The starting design is a 126-residue nanobody that rests all three CDR loops against a mostly helical surface of its target, a DUF6673 domain-containing protein.

Target sequence: MQVNFDTLNFDATDADTLQKYLDAMQIVSEKANRLDKDAPQPKQYQYLCETVKTCFDDIFGAGTGEKICGANNSLRACTNALRELVEEYNHQMSEQKRANEALIAEMETGKAVDTE

Starting nanobody: QVQLQESGGGLVQPGGSLRLSCAASLFYFEIDNMYWVRQAPEKGLEWVSTINWFGDKPYYKDSVKGRFTVSRDNAKNTLYLQMNSLKPEDAAQYYCAKGKWPFSNSPPVLDDIAYRGQGTQVTVSS

Predicted structure:
């Protein structure tokens, strides 16, 4: 993995972290909609890479995007970092859902103990 | 130039299933939203389904919800449409299409489509 989420302390079940993530992803979408499609392709890559690096900076603090994606404008590296971020978010949400379902099942099993 | 090649069409009976594939090349597939659209004879182009760049936000036309599943494999640069419980009204030429805007999670609009392939024919008849 390109991104080390343990080192970044990414906890999407924390309300402040979740809000930063959701806001940053909205900004990525809005900035991508403003891409100058008539610009030379290297300028388009630069713009998209900056968009991704800003996303990481907004969530984790200044400098994080450059540290994760590199100082250069590799669209491959930036795209992979963003993909890993979304994968980790989805993973944490799925784990939280499973944990909640297991707890509810334990509570229901306890209530289903034979009553007289 | 963007290249999109659809396959997997054919003739099925009502209630049957087909899986469409779209092979993408000559663009960076994994950053773009992808679309399925269709056109029946003497009809306009109709939006069917969209999947966002990451692949976790599918969208469907109401009449195909629960029957069709859009997916993508970014490692293989391939878009898929699983079509179950096919109806005669689903018969059409099906097109794979590329969106204009990278990394977008906005709800789909036909004006966001930049390019489409040549299509694959789906025929539903007894």
């Amino acid at each position: 993995m390109q991104v080390n989420f343990d080192t970044l302390n990414f906890d999407a079940t924390d309300a402040d972290t979740l809000q930063k993530y959701l806001d940053a992803m909205q900004i990525v979408s809005e900035k991508a909609n403003r891409l100058d499609k008539d610009a030379p392709q290297p300028k388009q890559y630069q713009y998209l890479c900056e968009t991704v690096k800003t996303c990481f900076d907004d969530i984790f603090g200044a400098g994080t995007g450059e540290k994760i994606c590199g100082a250069n404008n590799s669209l491959r590296a930036c795209t992979n970092a963003l993909r890993e971020l979304v994968e980790e978010y989805n993973h944490q949400m799925s784990e939280q859902k499973r944990a909640n379902e297991a707890l509810i099942a334990e509570m229901e099993t306890g209530k289903a103990v034979d009553t007289e | 130039q963007v290249q999109l090649q659809e396959s997997g069409g054919g003739l099925v009976q009502p209630g049957g299933s087909l899986r469409l594939s779209c092979a993408a090349s000559l663009f960076y597939f994994e950053i773009d939203n992808m679309y399925w659209v269709r056109q029946a004879p003497e009809k306009g182009l109709e939006w069917v389904s969209t999947i966002n760049w990451f692949g976790d936000k599918p969208y469907y036309k109401d009449s195909v919800k629960g029957r069709f599943t859009v997916s993508r494999d970014n490692a293989k640069n391939t878009l898929y449409l699983q079509m179950n419980s096919l109806k005669p009204e689903d018969a059409a030429q099906y097109y794979c299409a590329k969106g204009k805007w990278p990394f977008s999670n906005s709800p789909p609009v036909l004006d966001d489509i930049a390019y489409r392939g040549q299509g694959t024919q789906v025929t539903v008849s007894s």

Numbering is sequential along each chain, with no antibody scheme. In CDR1, Tyr28 lies against target Leu75, and Glu30 and Ile31 against Thr79. In CDR2, Trp53 and Phe54 cover the target's Leu82, Arg83, Val86 and Glu87, while Asp56 hydrogen-bonds to its Asn90. CDR3 sets Trp101, Pro102 and Phe103 on the target, flanked by backbone hydrogen bonds from Lys100 and Asn105. All structures and outcomes are computed rather than measured, with each change judged by how a structure prediction model rates the interface.

## Round 1: position 114

What does Ala114→Asp do in CDR3? It scores above the start and becomes the current lead. Alanine has no lasting contact, whereas aspartate forms a salt bridge with Lys37 in a target loop. That pairing apparently outweighs having the binder's positive Lys98 now near the same lysine.

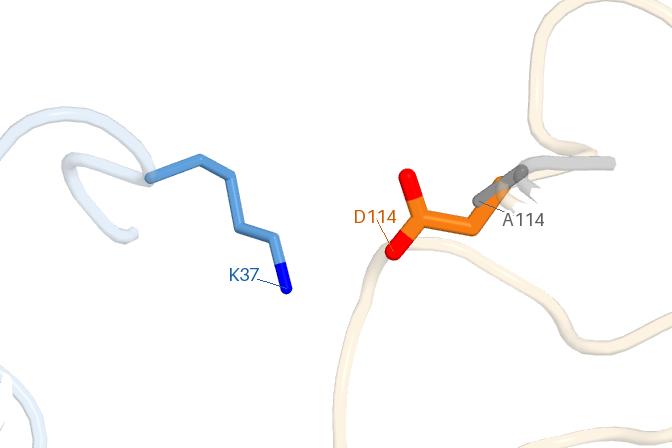
Ala114→Asp beside target Lys37, with the old side chain gray, the new one orange and the target blue. Each close-up shows one of several predicted models, with close polar atoms joined by dashes; the discussion ignores those that don't recur across predictions.

## Round 2: position 30

How does Glu30→Phe fare? It falls far below the current lead. Glutamate rests on target Thr79, but with phenylalanine the model cannot place the nanobody reliably. A bulky, uncharged ring may fit this spot poorly.

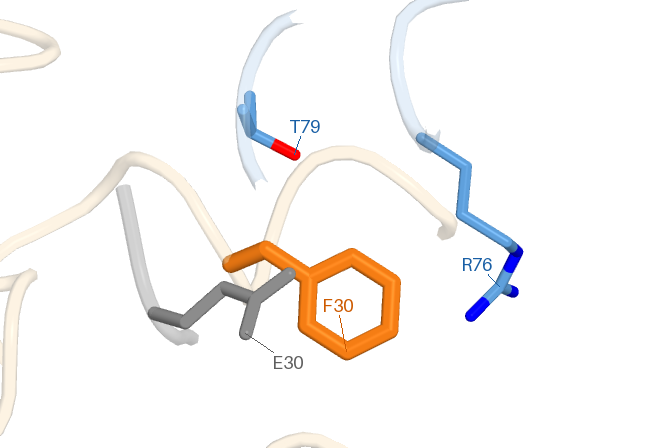
Glu30→Phe with target Arg76 and Thr79.

## Round 3: position 53

What follows from Trp53→Ile? The variant underperforms badly in silico. Tryptophan covers the target's hydrophobic Leu82 and Val86, and no dependable pose emerges without it. Isoleucine is also hydrophobic but probably lacks the ring's reach.

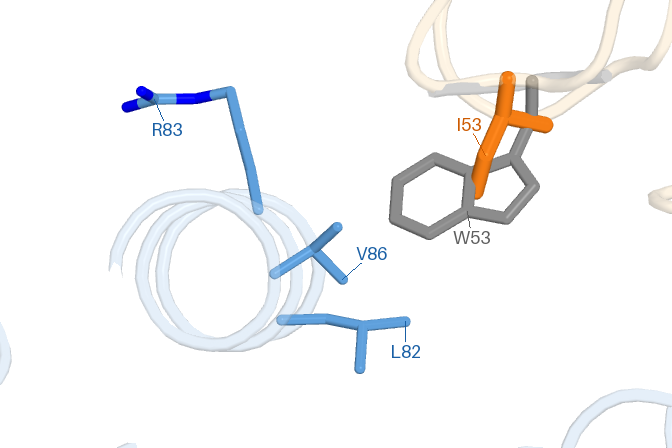
Trp53→Ile laid onto the earlier pose, with target Leu82, Arg83 and Val86.

## Round 4: position 101

Where does Trp101→Pro rank? It scores below the current lead. Tryptophan touches target Ala32, Asn33, Leu35 and Lys37, while proline keeps only Ala32 and Asn33. Proline also restricts the backbone and cannot donate a hydrogen bond, which may matter more than its size.

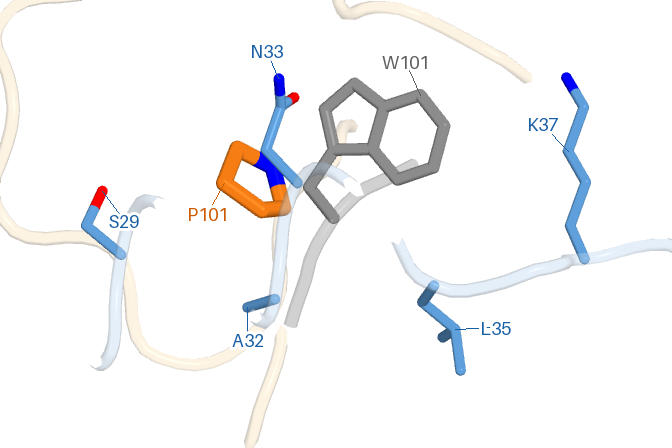
Trp101→Pro with target Ala32, Asn33, Leu35 and Lys37.

## Round 5: position 105

What happens with Asn105→Ile? The design scores far below the current lead. Asn105 hydrogen-bonds through its backbone to target Ser29, and the variant's placement is uncertain. Isoleucine branches close to the backbone and might disturb the loop, though the contacts do not settle the cause.

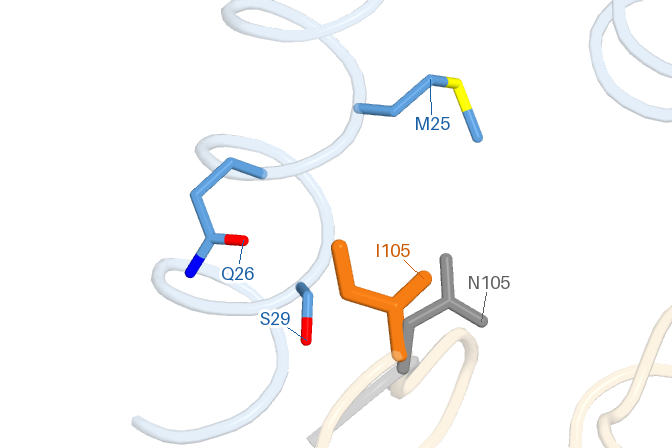
Asn105→Ile with target Met25, Gln26 and Ser29.

## Round 6: position 103

How does Phe103→Met compare? It underperforms the current lead by a wide margin in silico. The phenyl ring nestles among target Val28, Leu48, Val52, Thr79 and Leu82, while methionine yields no trustworthy pose. A flexible chain probably fills this largely hydrophobic pocket less well.

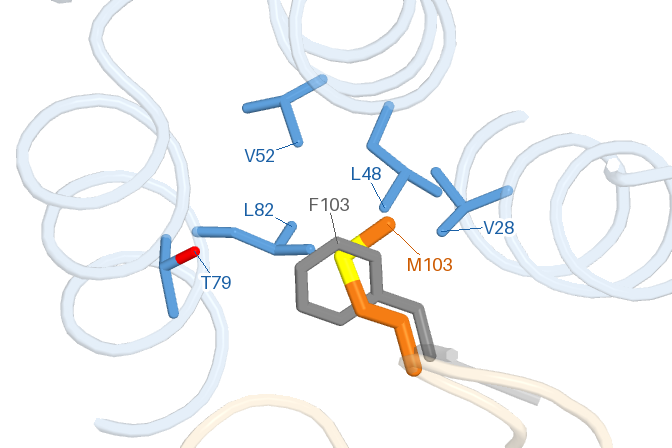
Phe103→Met among target Val28, Leu48, Val52, Thr79 and Leu82.

## Round 7: positions 54 and 102

What comes of Phe54→Trp/Pro102→Trp? The pair scores far below the current lead. Phe54 lies on target Arg83, Val86 and Glu87, and Pro102 on Leu35 and Leu48, but the variant has no settled position. Crowding is plausible, though neither change can be blamed alone.

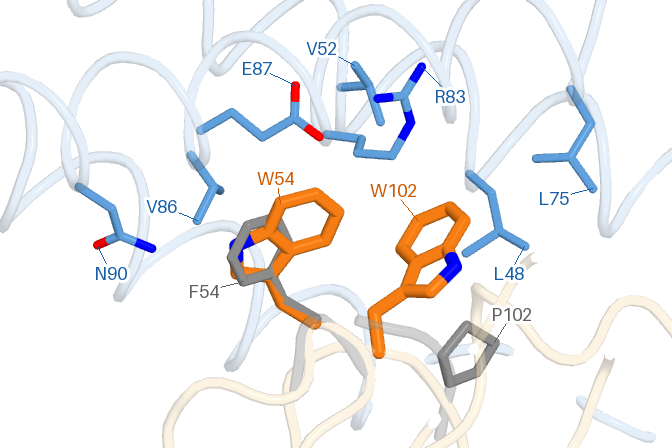
Phe54→Trp/Pro102→Trp laid onto the earlier pose, with target residues including Leu48, Val52, Arg83 and Val86.

## Round 8: position 100

What does the charge reversal Lys100→Glu bring? It underperforms in silico. Glutamate keeps the backbone hydrogen bond to target Lys37 and adds both packing and a salt bridge with it. These contacts look favorable and do not explain the drop.

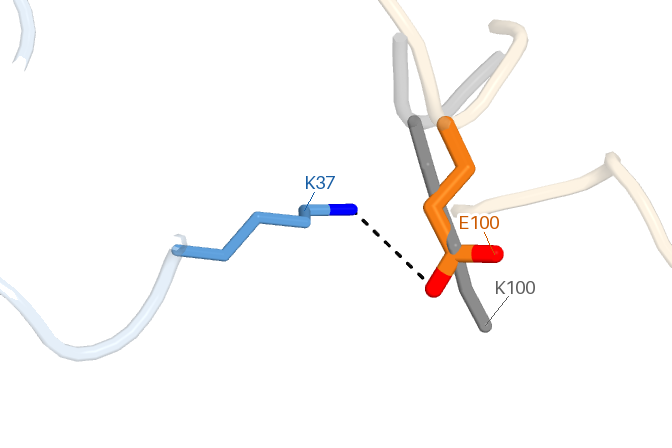
Lys100→Glu beside target Lys37.

## Round 9: position 28

How does the design respond to Tyr28→Trp? It scores far below the current lead. Tyrosine leans on target Leu75, whereas tryptophan leaves the pose in doubt. The larger ring system may be hard to accommodate here.

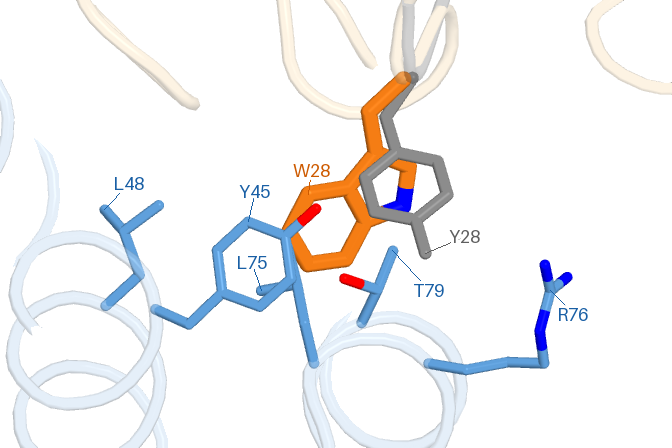
Tyr28→Trp laid onto the earlier pose, with target Tyr45, Leu75, Arg76 and Thr79.

## Round 10: position 103

What is the effect of Phe103→Ser? The variant underperforms heavily in silico. Without the ring that reaches target Val28, Leu48, Val52, Thr79 and Leu82, the model finds no convincing arrangement. Small, polar serine presumably leaves the pocket unfilled.

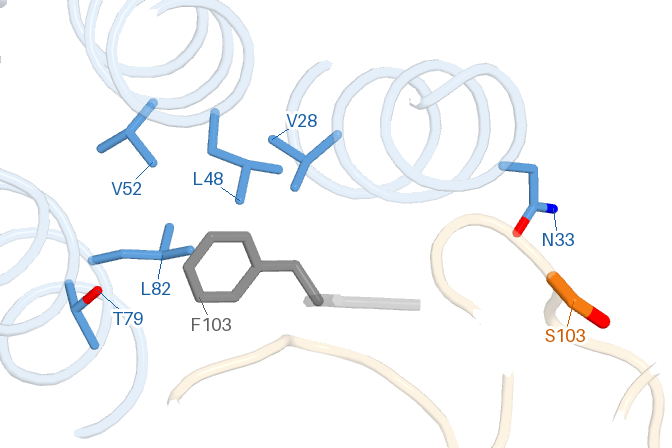
Phe103→Ser laid onto the earlier pose, with target Val28, Leu48, Val52, Thr79 and Leu82.

## Round 11: position 54

How does Phe54→Ile turn out? It scores far above the current lead and takes its place. Isoleucine stays on target Arg83 and Val86 but no longer meets Glu87. Elsewhere, the binder's Tyr28, Trp53 and Pro102 pick up target Arg76, Arg83 and Ala32 respectively, while its Glu30 leaves Thr79. A more compact hydrophobic side chain may let the loops settle better against the helices.

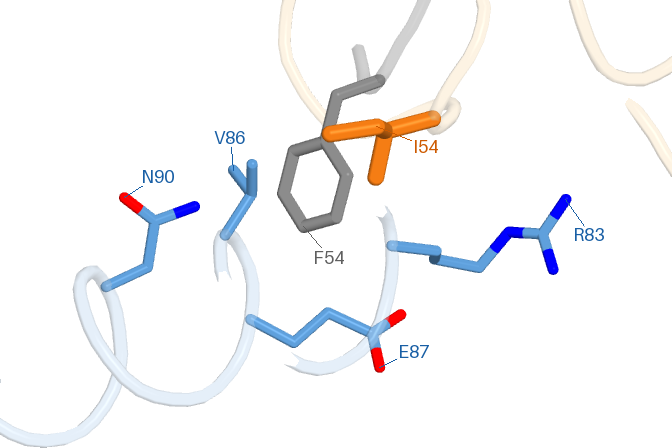
Phe54→Ile with target Arg83, Val86, Glu87 and Asn90.

## Round 12: position 54

And Ile54→Glu? This change lands far below the current lead. Glutamate still touches target Arg83 and Val86, but it brings a negative charge near Glu87. Repulsion and a poorer match to the valine probably both contribute.

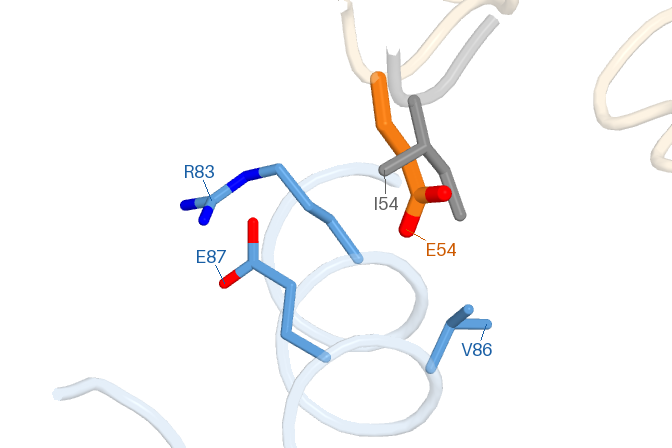
Ile54→Glu with target Arg83, Val86 and Glu87.

## Round 13: position 28

Where does Tyr28→His leave the design? It scores below the current lead. Tyrosine now spans target Leu75, Arg76 and Thr79. Histidine keeps only Leu75 of these, and also touches and hydrogen-bonds to target Tyr45. The new bond seems not to repay the lost coverage of the helix.

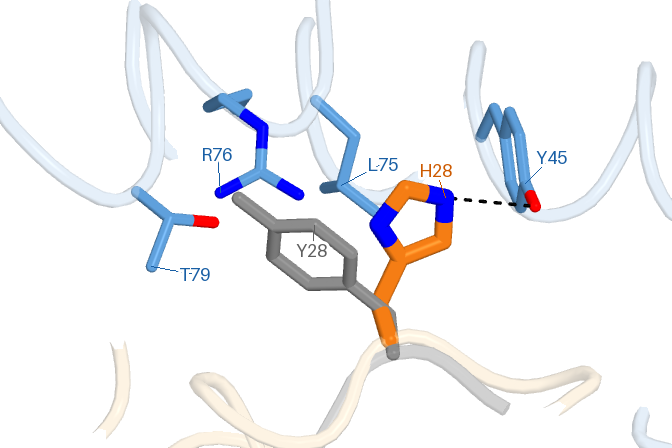
Tyr28→His with target Tyr45, Leu75, Arg76 and Thr79.

## Round 14: position 53

What does Trp53→Val do? It underperforms sharply in silico. In the current lead, tryptophan lies across target Leu82 and Arg83, and with valine the complex cannot be modelled reliably. As with isoleucine, a short branched chain seems a poor substitute for the broad ring.

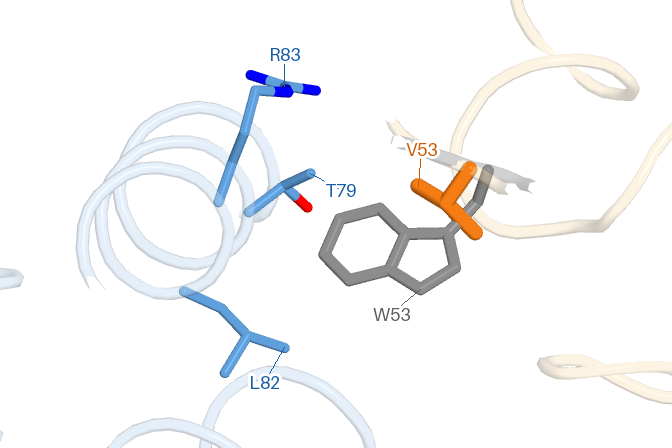
Trp53→Val laid onto the earlier pose, with target Thr79, Leu82 and Arg83.

## Round 15: position 28

How does Tyr28→Trp fare now that the binder carries Ile54? Again it scores far below the current lead. This time a pose emerges, with tryptophan keeping target Leu75 and Arg76 but trading Thr79 for Tyr45. Histidine makes that trade too, suggesting that tyrosine's shape better suits the helix.

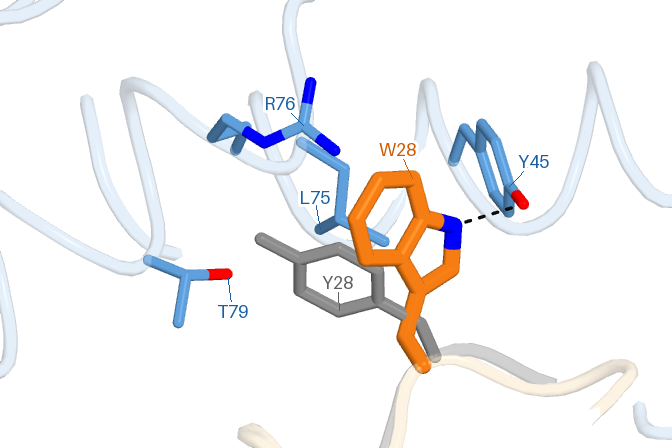
Tyr28→Trp with target Tyr45, Leu75, Arg76 and Thr79.

## Round 16: position 105

What results from Asn105→Phe? It outperforms the current lead in silico and is carried forward. Asparagine by now has no persistent contact, whereas phenylalanine reaches target Met25 and Val86, likely covering a hydrophobic patch. The binder's Ile54 also meets target Glu87. The contrast with isoleucine in round 5 suggests that shape matters, although that change was made in a different lead.

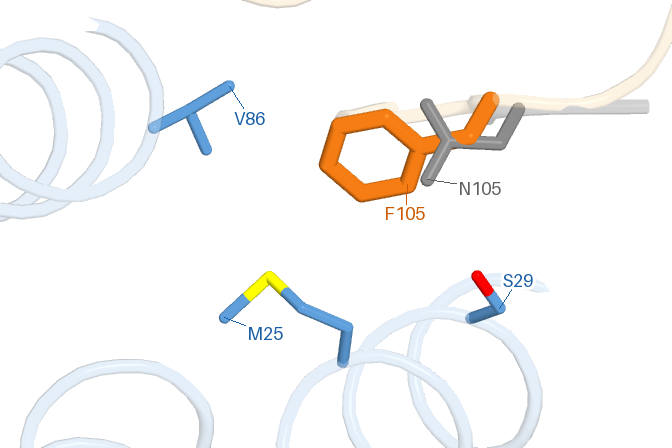
Asn105→Phe with target Met25, Ser29 and Val86.

## Round 17: position 101

How does Trp101→Gln compare? It scores about level with the current lead, so tryptophan stays. The ring rests on target Asn33 and Lys37. Glutamine instead lies against Ala32 and Asn33 and hydrogen-bonds to the side chain and backbone of target Ser29, while the binder's Tyr28 gains target Tyr45. Polar bonds may offset the lost ring contact.

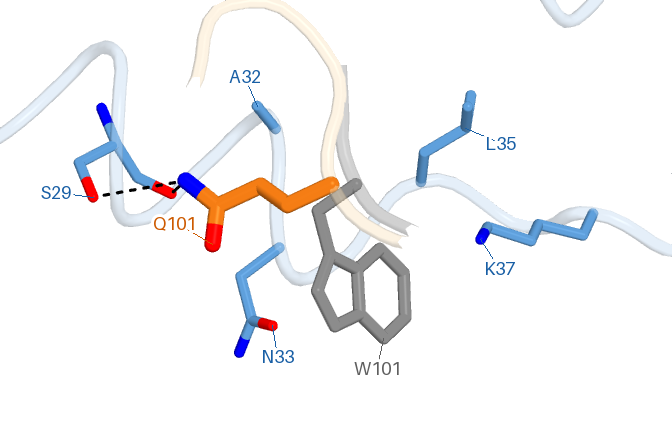
Trp101→Gln with target Ser29, Ala32, Asn33 and Lys37.

## Round 18: positions 32 and 109

What happens with Asp32→Tyr/Val109→Ser? The pair scores above the current lead and is kept. Neither original residue contacts the target consistently, nor does Ser109, and Tyr32 only grazes target Leu35. Elsewhere, the binder's Tyr28 gains a hydrogen bond to the backbone of target Arg76, and its Glu30 returns to Thr79. The benefit may be indirect and cannot be assigned to either change.

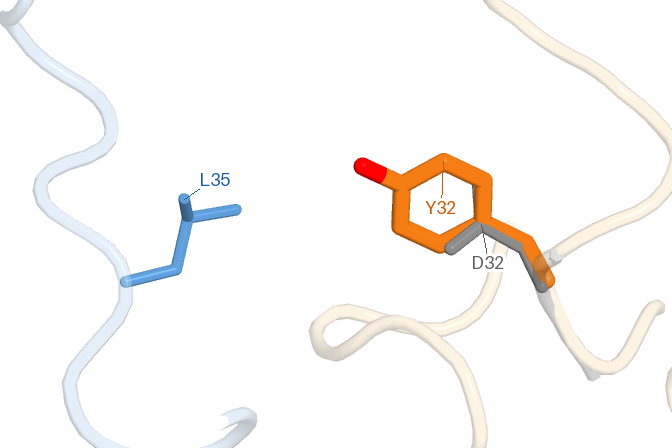
Asp32→Tyr beside target Leu35.

## The resulting design

The best design overall carries Asp32→Tyr/Phe54→Ile/Asn105→Phe/Val109→Ser/Ala114→Asp. It scores far above the start, and its interface is predicted with confidence.

Final sequence: QVQLQESGGGLVQPGGSLRLSCAASLFYFEIYNMYWVRQAPEKGLEWVSTINWIGDKPYYKDSVKGRFTVSRDNAKNTLYLQMNSLKPEDAAQYYCAKGKWPFSFSPPSLDDIDYRGQGTQVTVSS

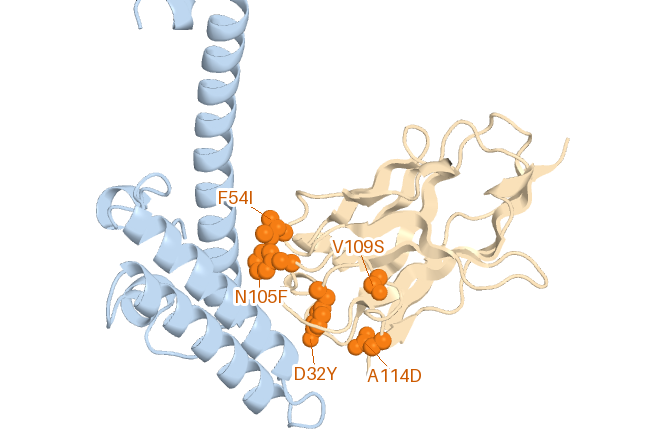
The final complex, with the target pale blue, the binder pale orange and the side chains that differ from the start as orange spheres.

## What does this target want from a binder?

The predictions favor an aromatic core on the target's helices: binder Phe103 in the pocket around Leu48, Val52 and Leu82, Trp53 across Leu82 and Arg83, and Tyr28 along Leu75 and Arg76. Around it, they prefer compact, hydrophobic Ile54, a phenyl ring at 105 reaching target Met25 and Val86, and Asp114 paired with target Lys37. Binder position 101 accepts tryptophan or glutamine, while Tyr32 and Ser109 are supported only as a pair.

They disfavor swapping the core rings, even for the other aromatic or hydrophobic residues tried. Also disfavored in the binder are Phe30, Glu54, Pro101, Ile105 and tryptophans at 54 and 102 together. Glu100 underperforms despite its salt bridge, so an added contact alone does not ensure a better prediction.